Side-chain substitutions in a minibinder against a bacterial colicin

The starting design was a 70-residue minibinder that laid two of its helices against a bacterial colicin, covering a target helix, the loop after it and the strand that follows. Every structure described here, and every gain, loss or lack of change in binding, was computed rather than measured.

Target sequence: MKSIPHWLRIWIQSALIGEIYPSIRAIAVKFTDSKEFTLRYYLEKEPTDFDRESCSMVMTEILANTSSKEEIKKVKEECFFSDKLLRDIDVLDGLVFARREYEIEK

Starting design: GRERAREAIKRFFTKLFEIIETEEDFEKAREGKWMFDYVLEKFDISLEEAKEDLKEEFPEKFPLVEEILQ

In silico complex, binder last:
């Protein structure tokens, strides 16, 4: 998470309170030097409209924290089905959520 | 949903009103209009609906809202 500034980490964590549901396997983020923010959901099933709306709502909550010194200039939402082991997914700049998975424990 | 998104728009402008003190702050707020447009698109909210919500919530500051959204 070195490329994710502390203010953005706080905004992301605040926006996720109450927004995690069982089919979310992991949530990855990316924030570039050009201030482009990516929010990526890894889901256990093919994404539905509910999943896409949930991702958009979290993004909306993040954006609602605008300040004159802390800014995002562009956003991207990604919702993917993945059946890979969590250790094999692309974590971008880091995970902000990871579901506990039994295959990993075995 | 749409209702949470409409409330988030109100919070967005509440925060903008708290930080705008100078013309420089105002121009930065105008550069943030794309966030408003993003939410309208994602939740199928018309500009007219959003402006009605903002006028009801911020009647005295609504001229500033319109100026930011130009």
């Amino acid at each position: 998470m070195k490329s994710i500034p502390h203010w953005l980490r706080i905004w992301i964590q605040s926006a996720l309170i109450g927004e995690i549901y069982p089919s979310i396997r992991a949530i990855a983020v990316k924030f570039t030097d050009s201030k482009e923010f990516t929010l990526r959901y890894y889901l256990e099933k093919e994404p539905t409209d509910f999943d896409r709306e949930s991702c958009s709502m979290v993004m909306t909550e993040i954006l609602a924290n605008t300040s004159s010194k802390e800014e995002i200039k562009k956003v991207k939402e990604e919702c993917f089905f993945s059946d890979k082991l969590l250790r094999d997914i692309d974590v971008l700049d880091g995970l902000v959520f990871a579901r506990r998975e039994y295959e990993i424990e075995k | 949903g749409r209702e949470r998104a409409r409330e988030a728009i109100k919070r967005f402008f509440t925060k903008l009103f708290e930080i705008i003190e100078t013309e420089e702050d105002f121009e930065k707020a105008r550069e943030g209009k794309w966030m408003f447009d993003y939410v309208l698109e994602k939740f199928d909210i018309s500009l007219e609906e959003a402006k009605e919500d903002l006028k009801e919530e911020f009647p005295e500051k609504f001229p500033l809202v319109e100026e930011i959204l130009q």

At the binder's tip, G1 made a backbone hydrogen bond to target E53. Along the first binder helix, R4 formed salt bridges with target E19 and E61 and rested on target M57, while R11 also paired with target E61. Farther along, binder K15 lay against target N65, and binder I19 against target S68.

On the second binder helix, W34 sat among target L63, I72, K73, K74 and V75, and M35 also touched target L63. Binder Y38 covered target M59, L63, V75 and E77, with a hydrogen bond to the last. Binder V39 met target T60, binder K42 leaned on target S56 and paired with target E77, and binder F43 lay across target E53, S56 and M57. Each variant was made from the best design so far, the incumbent, and compared with it. Substitutions always refer to the binder.

Binding-wise, the F17L variant was predicted to be essentially unchanged. Neither the phenylalanine nor the smaller leucine kept a steady contact with the target from this position in the first helix, so the exchange probably mattered little to the interface. The starting design remained the incumbent.

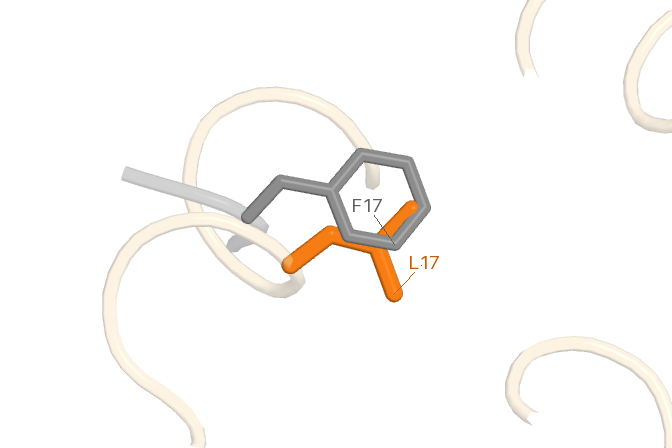
Close-up of F17L, with the old side chain in gray and the new one in orange; target residues, blue in these close-ups, are too distant to appear here. Here and below, any dashes link polar atoms that lie close in one sampled model; the text counts only contacts that most of the models share.

Next to the incumbent, the variant with M35N and F43Y was predicted to bind the target far worse. In the second helix, M35 had touched target L63 and F43 had covered target E53, S56 and M57. The variant could not be placed reliably on the target, leaving no new contacts to interpret. Both substitutions added polarity where nonpolar side chains had packed, a plausible cause, though their separate effects were unknown. Neither was kept.

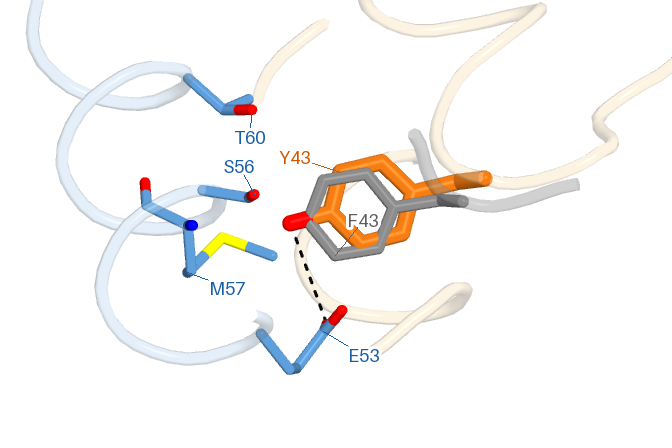
F43Y beside target E53, S56, M57 and T60.

The computed outcome of F12Q was a complex about as stable as before. In the first helix, F12 had only grazed target L63 and A64, whereas glutamine settled against target A64. The position evidently tolerated a polar side chain, but with no clear gain the incumbent stayed.

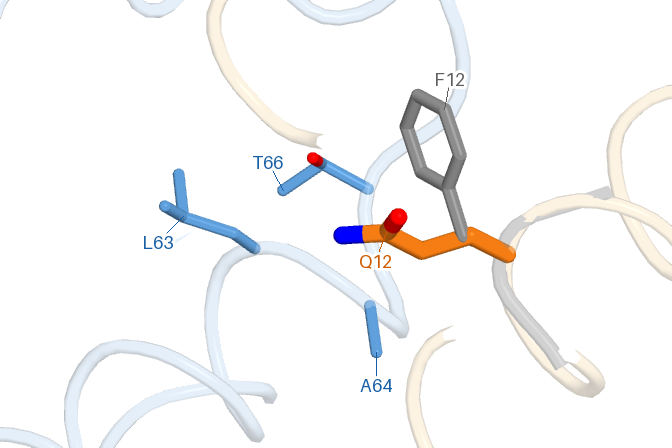
F12Q beside target L63, A64 and T66.

F12Y together with K42R was expected to leave binding about as it was. The tyrosine rested on target A64. In the second helix, arginine preserved the lysine's positive charge and its salt bridge to target E77, but not its packing on target S56. Binder W34 also slipped off target L63, and binder Y38 stopped packing against target E77. Small gains and losses may have cancelled, and the pair was not carried forward.

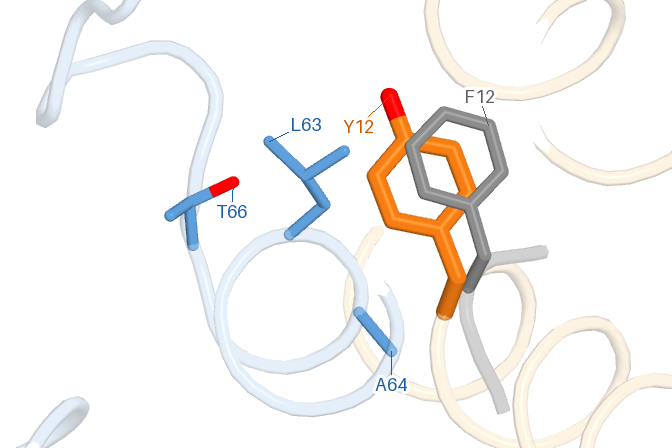
F12Y with target L63, A64 and T66.

A5W with K15V seemed, in the prediction, to hurt binding severely. Both lay in the first helix, where A5 had brushed target M57 and K15 had lain against target N65. No dependable bound arrangement emerged. Tryptophan may have been too bulky for the alanine's space, or the short, branched valine may have cost reach and helix stability, but the variant could not distinguish these ideas. It was discarded.

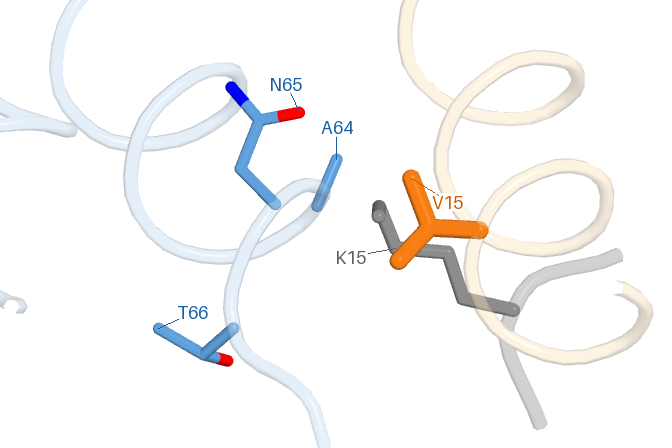
K15V beside target A64, N65 and T66.

When it came to F12H, predicted binding got better. Where phenylalanine had only skimmed the surface, histidine packed against target A64 and hydrogen-bonded to its backbone. A compact ring with polar nitrogens plausibly suits the end of a target helix, where backbone carbonyls lack their usual partners. The gain came even though binder K42 left target S56 and binder E31 drew near the similarly charged target E71. This variant became the incumbent.

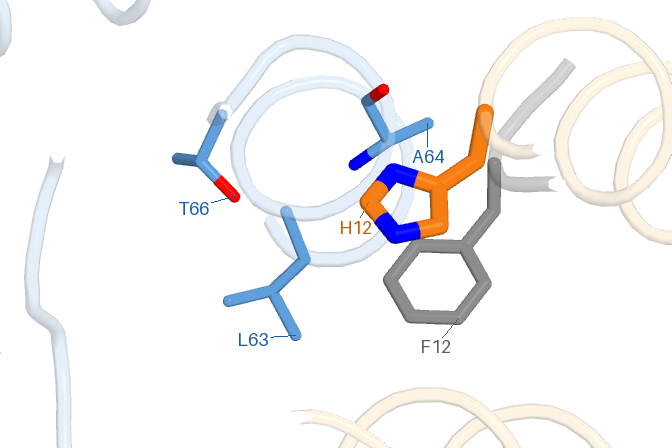
F12H beside target L63, A64 and T66.

In terms of modelled binding, the H12N variant was impaired. Asparagine reproduced both the packing on target A64 and the hydrogen bond to its backbone, so the contacts did not explain the loss. The result suggested that the hydrogen bond alone was not the whole of histidine's advantage. H12 stayed.

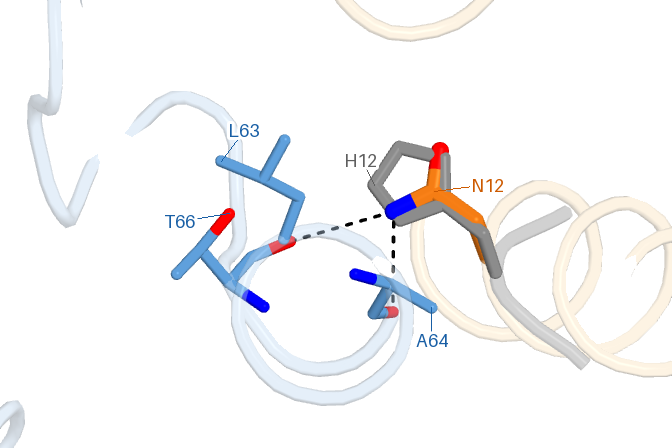
H12N with target L63, A64 and T66.

Compared with the incumbent, the Y38S variant was predicted to bind far worse. From the second helix, the tyrosine had spread over target M59, L63 and V75 while hydrogen-bonding to target E77. With serine, the binder had no trustworthy placement. Serine retains a hydroxyl but probably could neither cover that hydrophobic patch nor reach the glutamate. Y38 was retained.

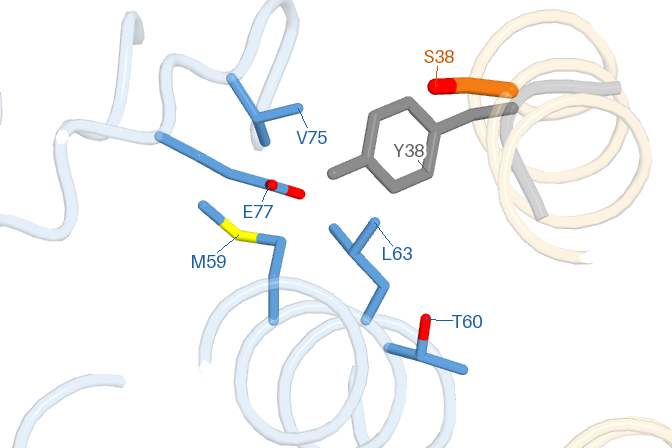
Y38S laid onto the earlier design's pose, with target M59, T60, L63, V75 and E77.

The predicted outcome of M35I was a more stable complex. Isoleucine lay against target L63 just as methionine had, and binder G1 lost its hydrogen bond to target E53, so the contacts offered no obvious reason. One possibility is that a less flexible hydrophobic side chain gives up less freedom on binding. M35I joined F12H in the incumbent.

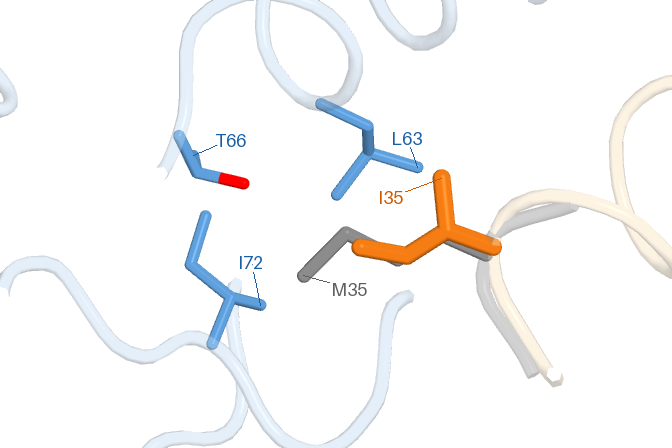
M35I beside target L63, T66 and I72.

L16V combined with D37E was expected to weaken binding. Neither position 16 in the first binder helix nor position 37 in the second held a lasting target contact before or after. Any cause was presumably indirect, perhaps a change in how the binder's helices supported each other. The incumbent kept both original residues.

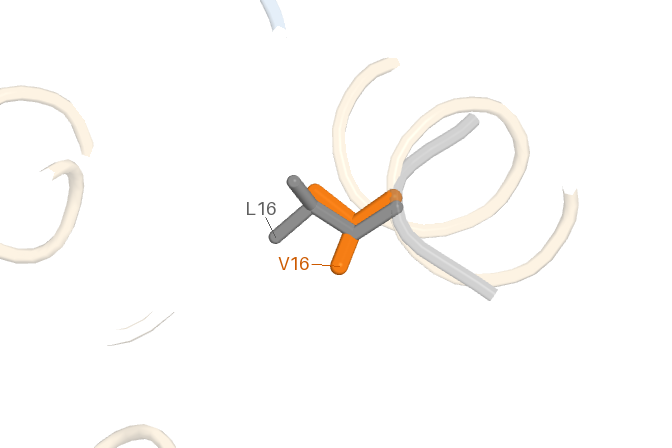
L16V, with no target residue near enough to be drawn.

H12F with I19Q seemed not to matter much for predicted binding. Phenylalanine still rested on target A64 but could not make histidine's backbone hydrogen bond. Farther along the first helix, I19 had by now come to lie on target S67; glutamine kept that contact and added a hydrogen bond to the backbone of target S68. Binder I35 also reached target T66. These additions may have offset the loss of histidine, but the incumbent was not replaced.

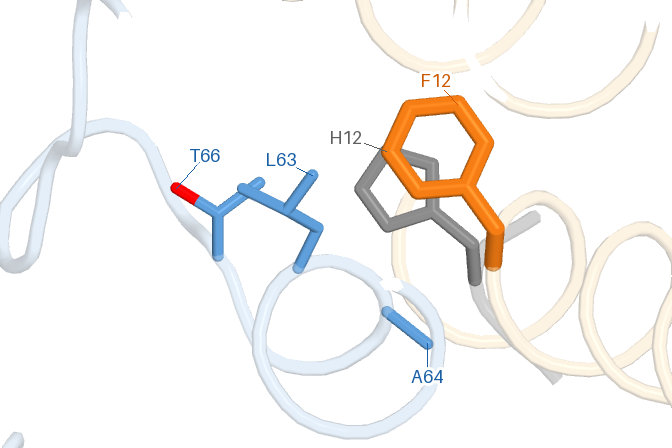
H12F beside target L63, A64 and T66.

As for K15N with I19V, computed binding to the target got better. Lysine had simply leaned on target N65, whereas the shorter asparagine hydrogen-bonded to the backbone of target A64 and N65 and touched target S67. Valine kept the isoleucine's contact with target S67 and added target K69.

Nearby, binder H12 switched its hydrogen bonding from the backbone of target A64 to that of target L63 and T66, binder L16 met target S67, and binder K28 left target S68. Smaller side chains may have let the first helix fit the target loop more closely, although neither substitution could be credited alone. Both entered the incumbent.

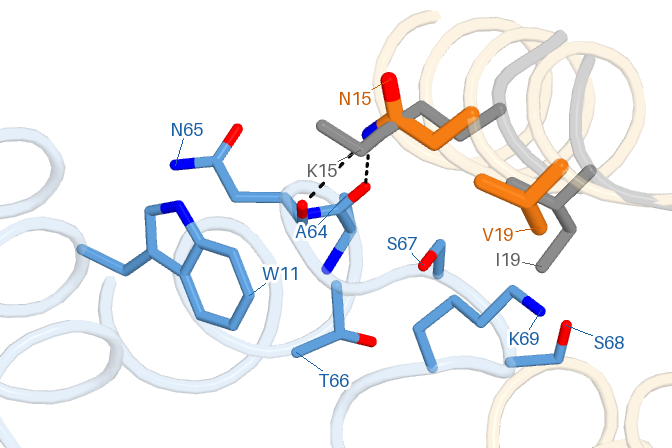
K15N and I19V with target W11, A64, N65, T66, S67, S68 and K69.

Binding-wise, the H12R variant was predicted to be impaired. Arginine kept histidine's contacts and added a hydrogen bond to target T66, and binder K28 returned to target S68. However, binder N15 lost its bond to the backbone of target N65, and binder N15 and L16 both came off target S67. The longer side chain may have gained its own contact at its neighbors' expense. The incumbent kept histidine.

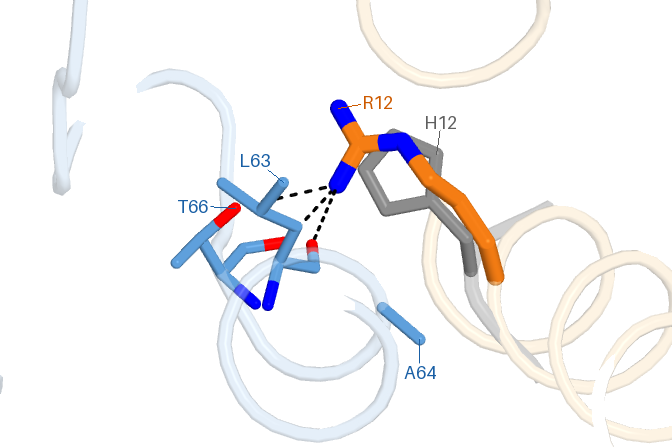
H12R with target L63, A64 and T66.

Set against the incumbent, the variant with I35E and K42N bound far worse in the prediction. Glutamate still touched target L63, but put a charge against a hydrophobic side chain, where shedding water is costly. Asparagine gave up the lysine's salt bridge to target E77 and scarcely reached target S56, while binder N15 lost its hold on target S67. Either substitution could have done the damage, and both were dropped.

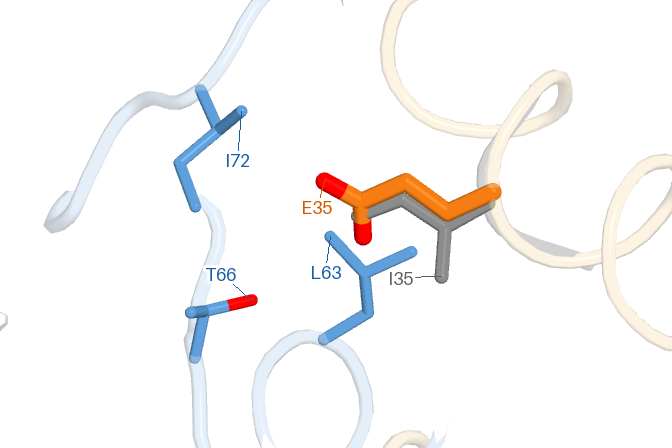
I35E beside target L63, T66 and I72.

The modelled outcome of H12F with F43Y was a greatly destabilized complex. Phenylalanine stayed on target A64 but lost the bonds to the backbone of target L63 and T66. Tyrosine packed on target M57 and bonded to its backbone, yet no longer covered target E53 and S56. Binder R11 also lost a bond to the backbone of target E61, and binder N15 lost its bond to target N65 and its contact with target S67. F43Y had now appeared in two large losses, which cast suspicion on its hydroxyl, though it was not alone in either. The incumbent stood.

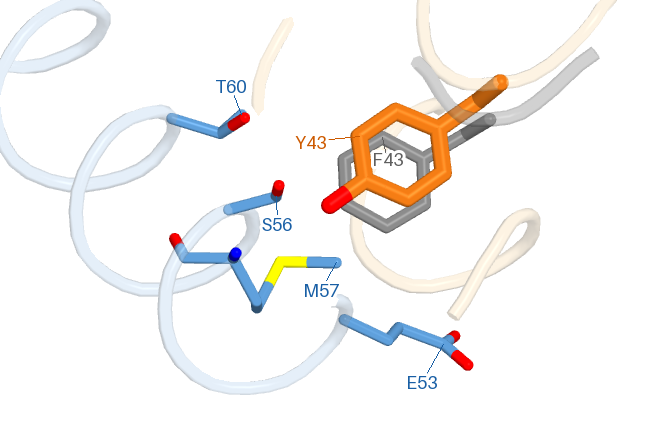
F43Y with target E53, S56, M57 and T60.

Y38I was expected to weaken binding. Tyrosine had covered target M59, L63, V75 and E77, while isoleucine made only glancing contact with target L63 and V75 and could not hydrogen-bond to target E77. Binder W34 also came off target L63, and binder F43 off target E53. Taken with Y38S, this suggested that neither a hydroxyl nor hydrophobicity sufficed without the ring's size and reach. Tyrosine stayed.

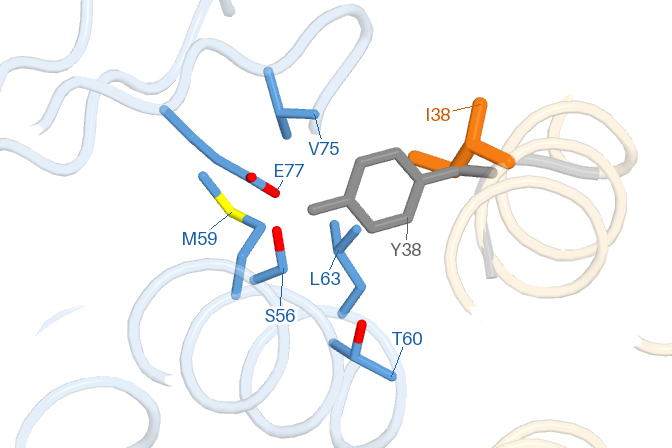
Y38I beside target S56, M59, T60, L63, V75 and E77.

W34E with F43R appeared to hurt predicted binding badly. Tryptophan had spanned target L63 and the stretch from I72 to V75, whereas glutamate held no stable contact. Arginine traded the phenylalanine's packing for a salt bridge to target E53 and a hydrogen bond to target S56. Binder I35 picked up target K73, K74 and V75, but binder Y38 lost target M59 and L63, and binder R11 lost its backbone bond to target E61. The new contacts apparently could not replace the aromatic packing, and the pair was rejected.

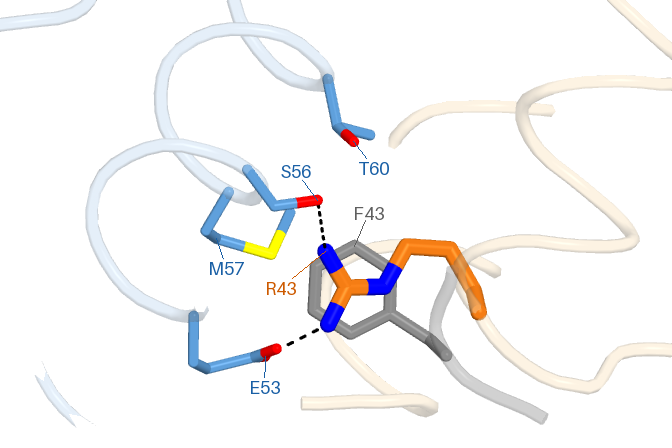
F43R beside target E53, S56, M57 and T60.

When it came to R4Y, predicted binding got far worse. Near the start of the first helix, tyrosine still lay on target M57 and both touched and hydrogen-bonded to target E61, but the salt bridges to target E19 and E61 were gone. Binder R11 and H12 also lost their hydrogen bonds to the target backbone. A positive charge at this acidic site probably helped to position the whole helix, and R4 was kept.

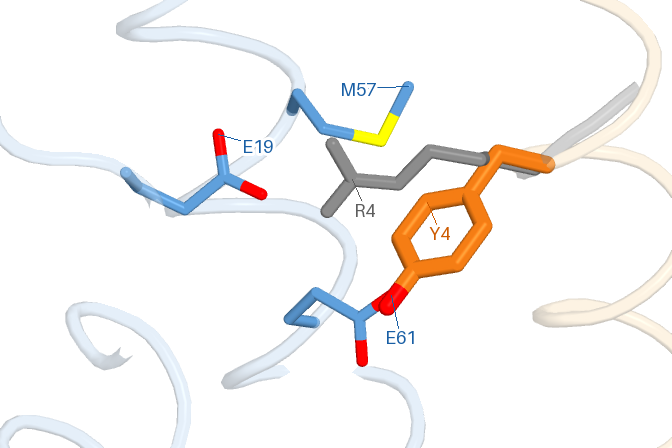
R4Y with target E19, M57 and E61.

The best design overall carried F12H, K15N, I19V and M35I. It was predicted to bind far better than the starting design, and its interface was modelled with confidence.

Final design: GRERAREAIKRHFTNLFEVIETEEDFEKAREGKWIFDYVLEKFDISLEEAKEDLKEEFPEKFPLVEEILQ

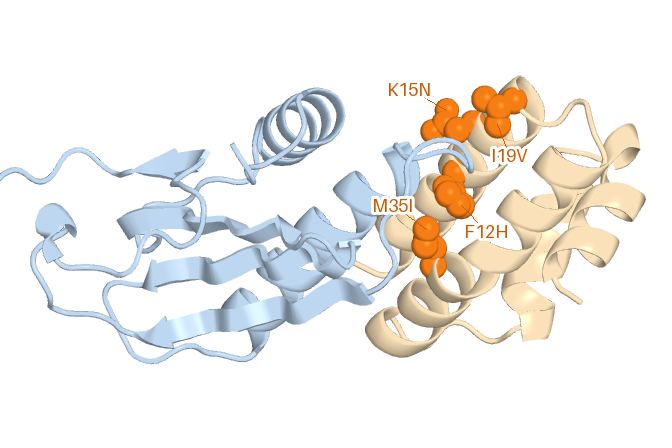
The whole final complex, with the target in pale blue, the binder in pale orange and the side chains that differ from the start as orange spheres.

Against this target, the predictions favor a second binder helix with broad hydrophobic side chains: tryptophan at 34 over target L63 and I72 to V75, isoleucine at 35 against target L63, tyrosine at 38 reaching from target M59 to E77, and phenylalanine at 43 beside target M57. They also favor positive charges facing the target's glutamates, most clearly binder R4 at target E19 and E61. Binder R11 and K42 made salt bridges too, but R11 was never varied, and W34, K42 and F43 were changed only alongside other positions.

Where the target helix runs into its loop, the predictions favor compact side chains that hydrogen-bond to exposed backbone, namely histidine at binder position 12 and asparagine at 15, the latter paired with valine at 19. They argue against shrinking binder Y38, removing the charge of binder R4, or exchanging binder H12 for asparagine or arginine, and, less certainly, against adding polarity at binder positions 34, 35 and 43. An extra hydrogen bond was generally not favored when it cost the packing and bonds around it.